User: How can a nanobody grip a surface that mixes acidic and basic side chains with nonpolar patches and loops rich in glycine and proline? The target is a GNAT family N-acetyltransferase from Actinomycetes.

Target sequence: MAGEWEITPATRADAGEILTLQRACWVQEAIANDDLRIPTLHETLADVQAGLGEWDTYVVRQAGRLIGSVRGRTVSPDGGVDGGVDAADAEWEIGRLMVAPDLQGGGLGRALLEHIQAVAPAGVRRMWLFTGAASERNHRLYARAGFRLRRDRPGPGPTAVVFAKTVR

Starting nanobody: QVQLVESGGGLVQPGGSLRLSCAASGFGFEYFGMTWVRQAPGKGPEWIAVIYGDGPRFRTDSTKGRFTISRDNAKNTLYLQMTSLKPEDTALYYCAKADSSGLPLSPVYRGPGTQVTVSS

A model of the two together, with the target as the first chain:
Amino acid sequence: MAGEWEITPATRADAGEILTLQRACWVQEAIANDDLRIPTLHETLADVQAGLGEWDTYVVRQAGRLIGSVRGRTVSPDGGVDGGVDAADAEWEIGRLMVAPDLQGGGLGRALLEHIQAVAPAGVRRMWLFTGAASERNHRLYARAGFRLRRDRPGPGPTAVVFAKTVR
Amino acid sequence: QVQLVESGGGLVQPGGSLRLSCAASGFGFEYFGMTWVRQAPGKGPEWIAVIYGDGPRFRTDSTKGRFTISRDNAKNTLYLQMTSLKPEDTALYYCAKADSSGLPLSPVYRGPGTQVTVSS
Repeated sequence: MAGEWEITPATRADAGEILTLQRACWVQEAIANDDLRIPTLHETLADVQAGLGEWDTYVVRQAGRLIGSVRGRTVSPDGGVDGGVDAADAEWEIGRLMVAPDLQGGGLGRALLEHIQAVAPAGVRRMWLFTGAASERNHRLYARAGFRLRRDRPGPGPTAVVFAKTVR
Repeated sequence: QVQLVESGGGLVQPGGSLRLSCAASGFGFEYFGMTWVRQAPGKGPEWIAVIYGDGPRFRTDSTKGRFTISRDNAKNTLYLQMTSLKPEDTALYYCAKADSSGLPLSPVYRGPGTQVTVSS
């Protein structure tokens, strides 16, 4: 029953299809949040290529088609120390969890989320991500994976919220 | 080619003010968050603030209320107005094209920085 998707590291050759998937996935987000100015709709191929150098990006293909992607990176806590995390407590940021619109709801999103958590560096104690405030499917996915909404940390705009998870 | 060039740094006495500018080119400036980061000698980078279309977000409490981040999309320019400067504000200040978390999108999307030195 469970066909196992083969999740592999992205290469520069994947950049064009990643951009295409990003446009397809984020237009729905933009409509849901009534905001066509979100950066993911305005990124270029060069931006996606730069992101491949900054993030650990993974992709899934089915019959040659790139159908899913997710990325992660280690981030340092901000340099402010008031109530902040120690500089030794690196965090794992997860982003751009994307599944082709015709394949959503079939478990691929969960598989990608599990994978990107599993590849986090040893010693990471916290994982977090942003998602749209109106993105109910994503909220349920993240909640089932043990992420909790952080109302004390604003997202990058009025339509984004933060989910975080402590790892141990 | 994304280019970011900071200016407006310098030597200033404690309690003084400076306005930093960041001239941007090579991308659709108005569609992206922009951030200011500072790095003092012997310390890691400190992300000060990011500004999106819905207004500024501050990442650290130490500069909140003294610093104001703003942008002029018609001029592709980002600003940091600093007031009530303290010796601990001494650092290299640089701007960057921000990602969704307010961090620099990539190391290649930041400027070389402008030095701010607060000393009596």

Model: It has to cover nonpolar surface without burying charges that lack partners. All structures and binding effects here are computed, not measured. Numbering runs sequentially along each chain rather than by an antibody scheme. Each design is made from, and compared with, the best so far, called the reference.

User: What happens with E30->R, Y52->S and D54->S in the binder?

Model: The modelled interface deteriorates sharply, and the nanobody has no reliable placement. In the reference, E30 grazes target R37, while in CDR2, Y52 rests on target P156 and D54 on G157 and P158. Serines may be too small to cover that loop, though the charge reversal could also contribute.

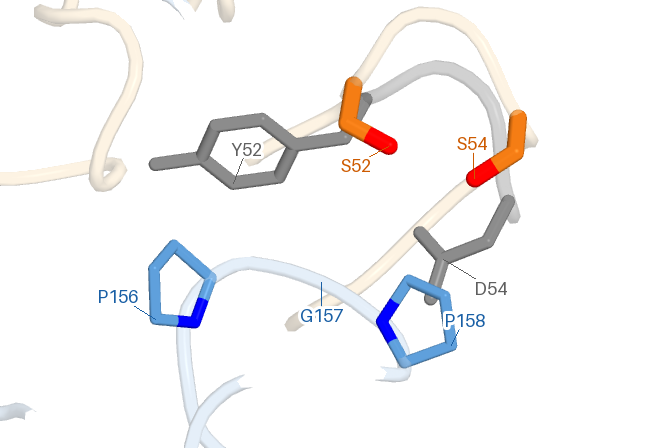
D54->S and Y52->S are laid onto the earlier pose beside target P156, G157 and P158, with old side chains gray, new ones orange and target residues blue. Only one of the repeated predictions is pictured each time, with dashes for its possible hydrogen bonds; the text counts only contacts that most of the models share.

User: What about G53->Y with L105->A?

Model: Computed binding goes up, and both edits enter the reference. Glycine had no steady partner, whereas Y53 hydrogen-bonds to target D35 and lies against D35, R37, G157 and P158. In CDR3, A105 gives up leucine's faint contacts with target D47 and E54. A ring bridging two target loops is the likelier cause, although the edits are not separated.

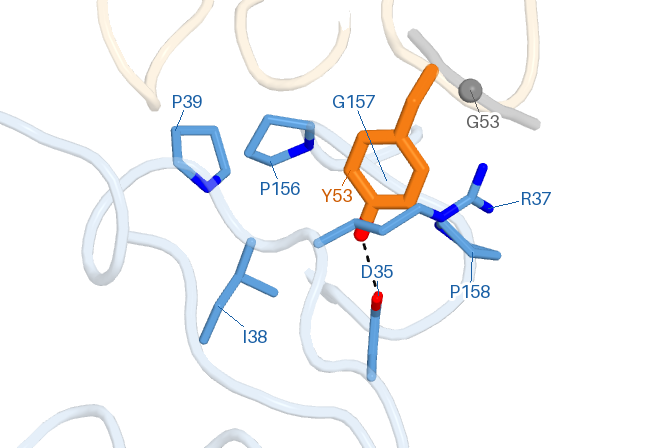
G53->Y is shown with target D35, R37, G157 and P158.

User: And Y31->L, L103->P and A105->V?

Model: These are expected to hurt badly, leaving no dependable binding mode. In the reference, Y31 of CDR1 covers target R37 and H42, L103 of CDR3 meets target V75 and G79, and A105 has no regular contact. Removing the ring or constraining CDR3 with proline could each be responsible.

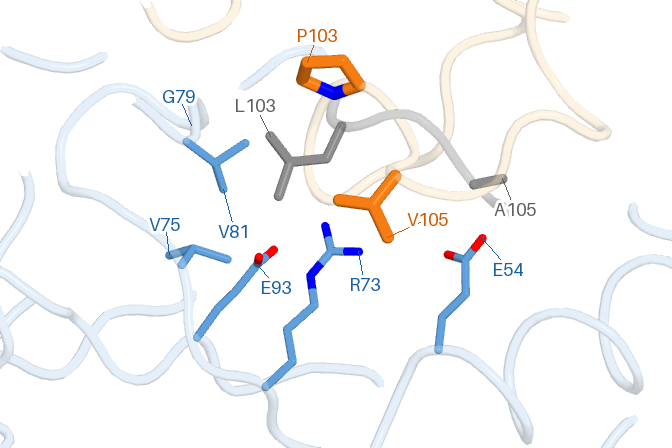
L103->P and A105->V appear with target E54, R73, V75 and G79.

User: How does Y53->G with L103->Y fare?

Model: Computed binding goes down steeply, and the docking becomes uncertain. Glycine removes the bond to target D35 and the surrounding ring contacts, while tyrosine replaces the leucine beside target V75 and G79. Without a trustworthy structure, the effect of Y103 itself cannot be read.

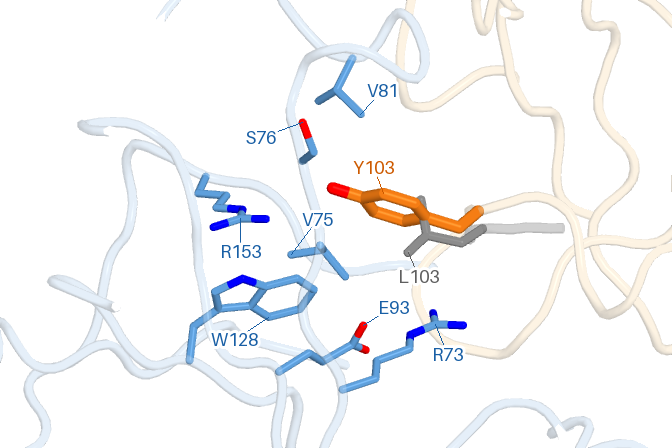
L103->Y is drawn with target R73, V75, E93 and W128.

User: What if the CDR1 rings trade places, Y31->F and F32->Y?

Model: The modelled interface deteriorates. F31 keeps target H42 but loses R37. Y32 stays on target P39 and hydrogen-bonds to E43, but lacks phenylalanine's contact with H42. The nanobody shifts, gaining backbone hydrogen bonds elsewhere and losing the salt bridge from its K97 to target D47. Accommodating the new hydroxyl may cost more than it returns.

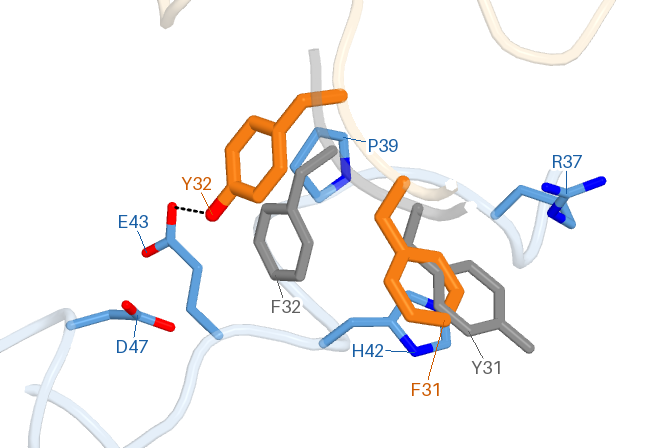
F32->Y and Y31->F are shown near target R37, P39, H42 and E43.

User: What do Y53->L, A105->K and S106->H do?

Model: They are expected to hurt. L53 retains only target R37, losing the D35 bond and the reach to G157 and P158. K105 merely brushes target E54, G79 and D82, and H106, like serine, skims E54. This suggests that position 53 needs more than hydrophobicity, though the other edits may share the blame.

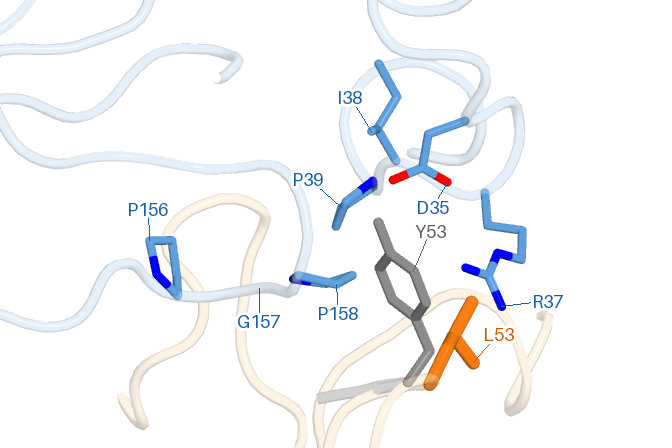
Y53->L appears with target D35, R37, G157 and P158.

User: How about R57->Q and S100->Y?

Model: Computed binding is about unchanged, so the reference stays. Q57 drops arginine's contact with target P154 and its bond to the G155 backbone. In CDR3, position 100 exchanges a hydrogen bond to target R96 for ring packing against P39, F130 and P156. The edits may cancel, or each may matter little here.

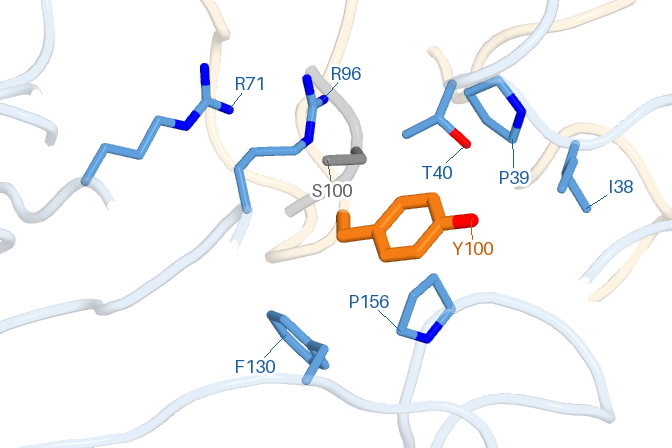
S100->Y is drawn among target P39, R96, F130 and P156.

User: And R59->Y, S101->I and L103->H?

Model: Computed binding goes down. S101 hydrogen-bonded to target R73 and E93, which isoleucine cannot do, and I101 instead leans on target W128 and F130. H103 makes only glancing contacts where leucine sat against target V75 and G79. Position 59 stays peripheral. Lost polar pairing and looser packing are both plausible causes.

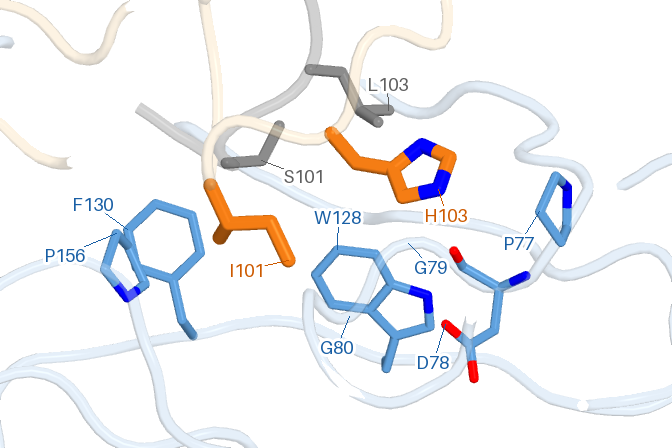
L103->H and S101->I are shown with target P77, G79, W128 and F130.

User: What comes of Y31->F, S100->Y and L103->Y together?

Model: The modelled interface improves, and all three are carried forward. F31 keeps target R37 and H42. Y100 gives up serine's bond to target R96 and nestles among W26, I38, P39, T40, F130 and P156, a mostly nonpolar pocket suited to a ring. Y103 lies on target R73 and V75, where leucine met V75 and G79; aromatic faces often pair well with arginine. Each edit appeared earlier in a design that was not kept, so the accompanying edits evidently matter.

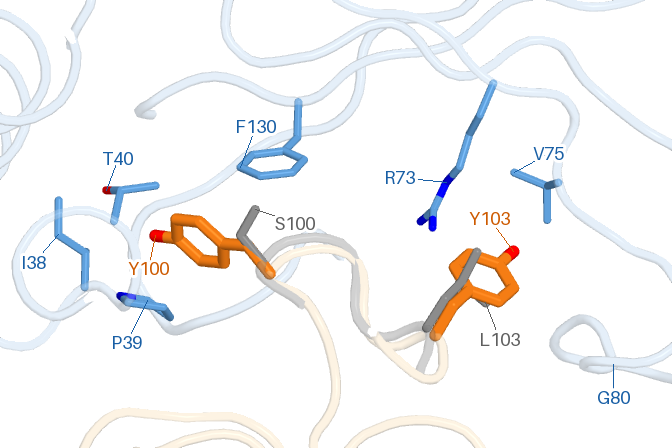
S100->Y and L103->Y appear with target I38, P39, T40, R73, V75 and F130.

User: What about S106->N with Y109->F?

Model: This pair is expected to hurt. N106 turns serine's faint contacts into hydrogen bonds with target E54 and the A50 backbone. F109 still touches target A50 but has no hydroxyl for D47, and binder D99 now sits near the like charge of target E54. Those costs may outweigh the added bonds.

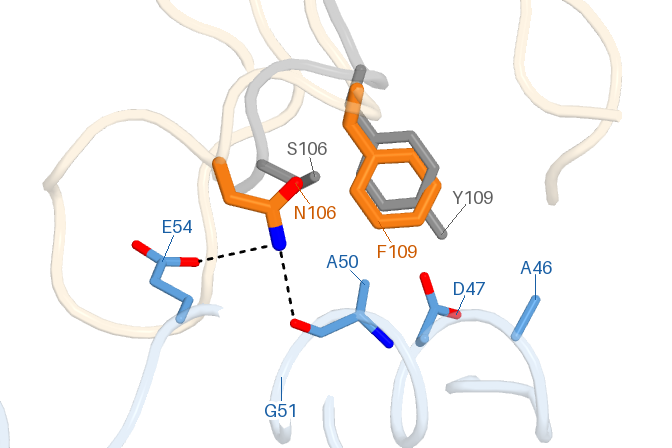
Y109->F and S106->N are drawn beside target D47, A50 and E54.

User: And Y100->W with S106->L?

Model: Computed binding goes far down. W100 keeps tyrosine's pocket partners and adds a bond to the target P156 backbone, while L106 grazes target R73 and V81 instead of A50 and E54. Elsewhere, binder Y53, Y103 and Y109 lose their links to target G157, R73 and D47, respectively. Extra bulk at either edited position may unsettle the wider interface.

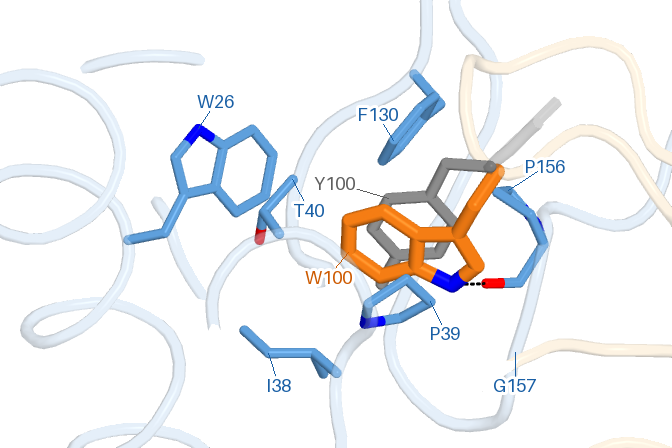
Y100->W is shown among target W26, I38, P39, F130 and P156.

User: What follows from F31->Y, Y100->P and Y103->G?

Model: The modelled interface deteriorates severely, and the nanobody moves. Y31 keeps the same partners, but P100 reaches only target P39 and E43, and G103 has no side chain to lay on target R73 and V75. Stripping both CDR3 rings probably explains much of the loss.

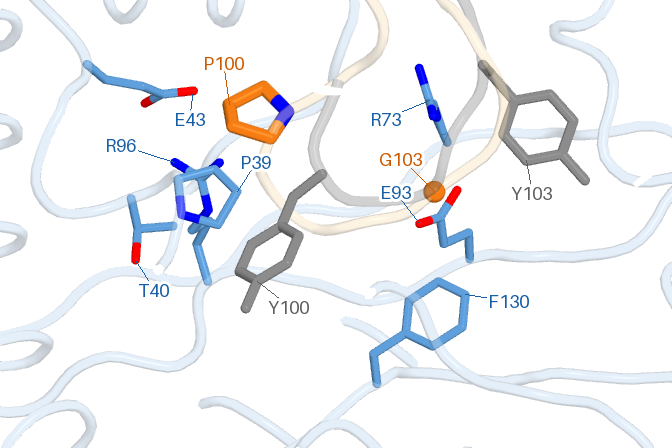
Y100->P and Y103->G appear with target P39, E43, R73 and F130.

User: How does F31->Y do alongside Y103->R?

Model: Together they are expected to hurt. Y31 still covers target R37 and H42. R103 keeps target V75 and bonds to the S76 backbone, but leaves R73, perhaps because the positive charges repel. Binder Y100 also loses target W26, and CDR2 residues Y53 and D54 lose target G157.

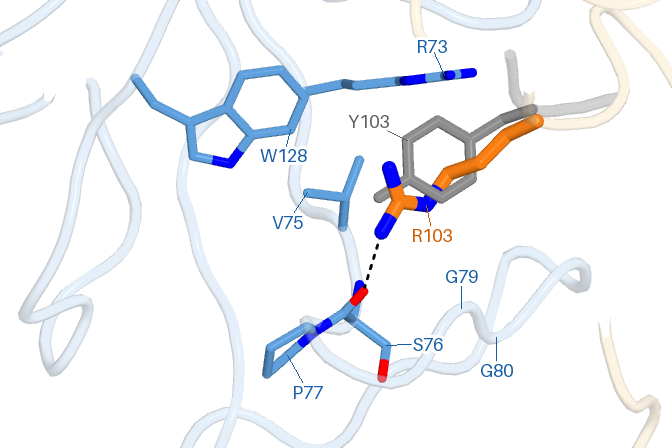
Y103->R is drawn with target R73, V75 and S76.

User: What about Y100->L with S106->L?

Model: Computed binding goes down heavily. Of the target pocket, L100 retains only P39 and F130. L106 presses against target E54, which serine only skimmed, and binder Y103 loses target R73. An underfilled pocket is plausible, but S106->L also accompanied the tryptophan and could contribute to both losses.

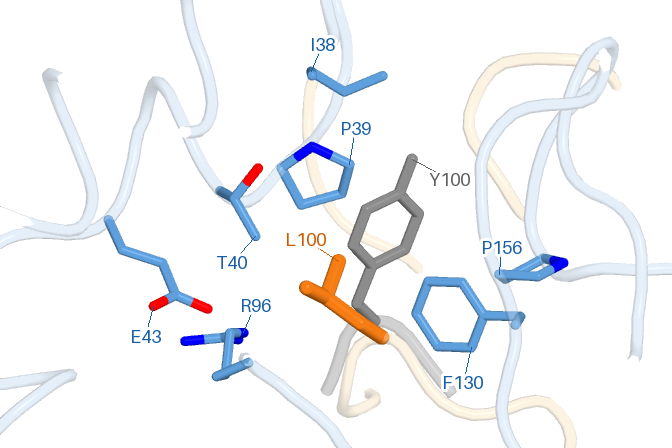
Y100->L is shown with target I38, P39, T40, F130 and P156.

User: And R57->T with F58->H?

Model: The modelled interface improves, making this the reference. T57 gives up arginine's packing and backbone hydrogen bond at target G157, and neither residue at binder position 58 holds a steady contact. The contacts do not explain this gain.

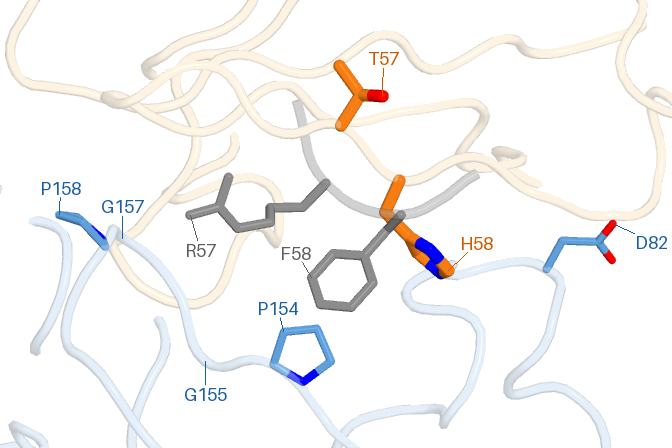
R57->T and F58->H appear with target P154, G155, G157 and P158.

User: Which design is best overall?

Model: That one, with predicted binding far above the start and a confidently modelled interface. It carries Y31->F, G53->Y, R57->T, F58->H, S100->Y, L103->Y and L105->A.

Its sequence: QVQLVESGGGLVQPGGSLRLSCAASGFGFEFFGMTWVRQAPGKGPEWIAVIYYDGPTHRTDSTKGRFTISRDNAKNTLYLQMTSLKPEDTALYYCAKADYSGYPASPVYRGPGTQVTVSS

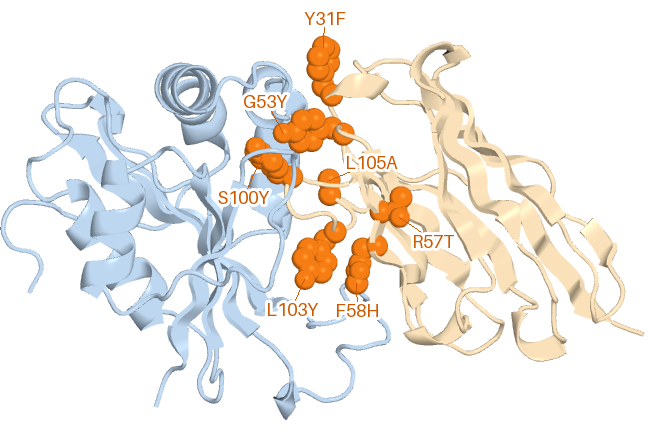
The whole final complex shows the target in pale blue and the binder in pale orange, with side chains that differ from the start as orange spheres.

User: So what does this target want from a binder?

Model: The predictions favor aromatic rings supported by polar partners for the target's charges. Tyrosine suits binder position 53, bonding to target D35 and reaching G157 and P158; position 100, filling the pocket around target P39 and F130; and position 103, covering target R73 and V75. Phenylalanines at 31 and 32 flank target H42. Around these, binder K97 and Y109 pair with target D47, binder D99 with target R73, and binder S101 with target E93. Binder positions 57, 58 and 105 need no steady contact.

The predictions disfavor designs that shrink the contacting rings, put tryptophan at 100 or arginine at 103, add a hydroxyl at 32, remove one at 101 or 109, or enlarge S106. Since edits came in groups, these preferences are inferences. An added hydrogen bond is best judged by whether the rest of the modelled interface holds.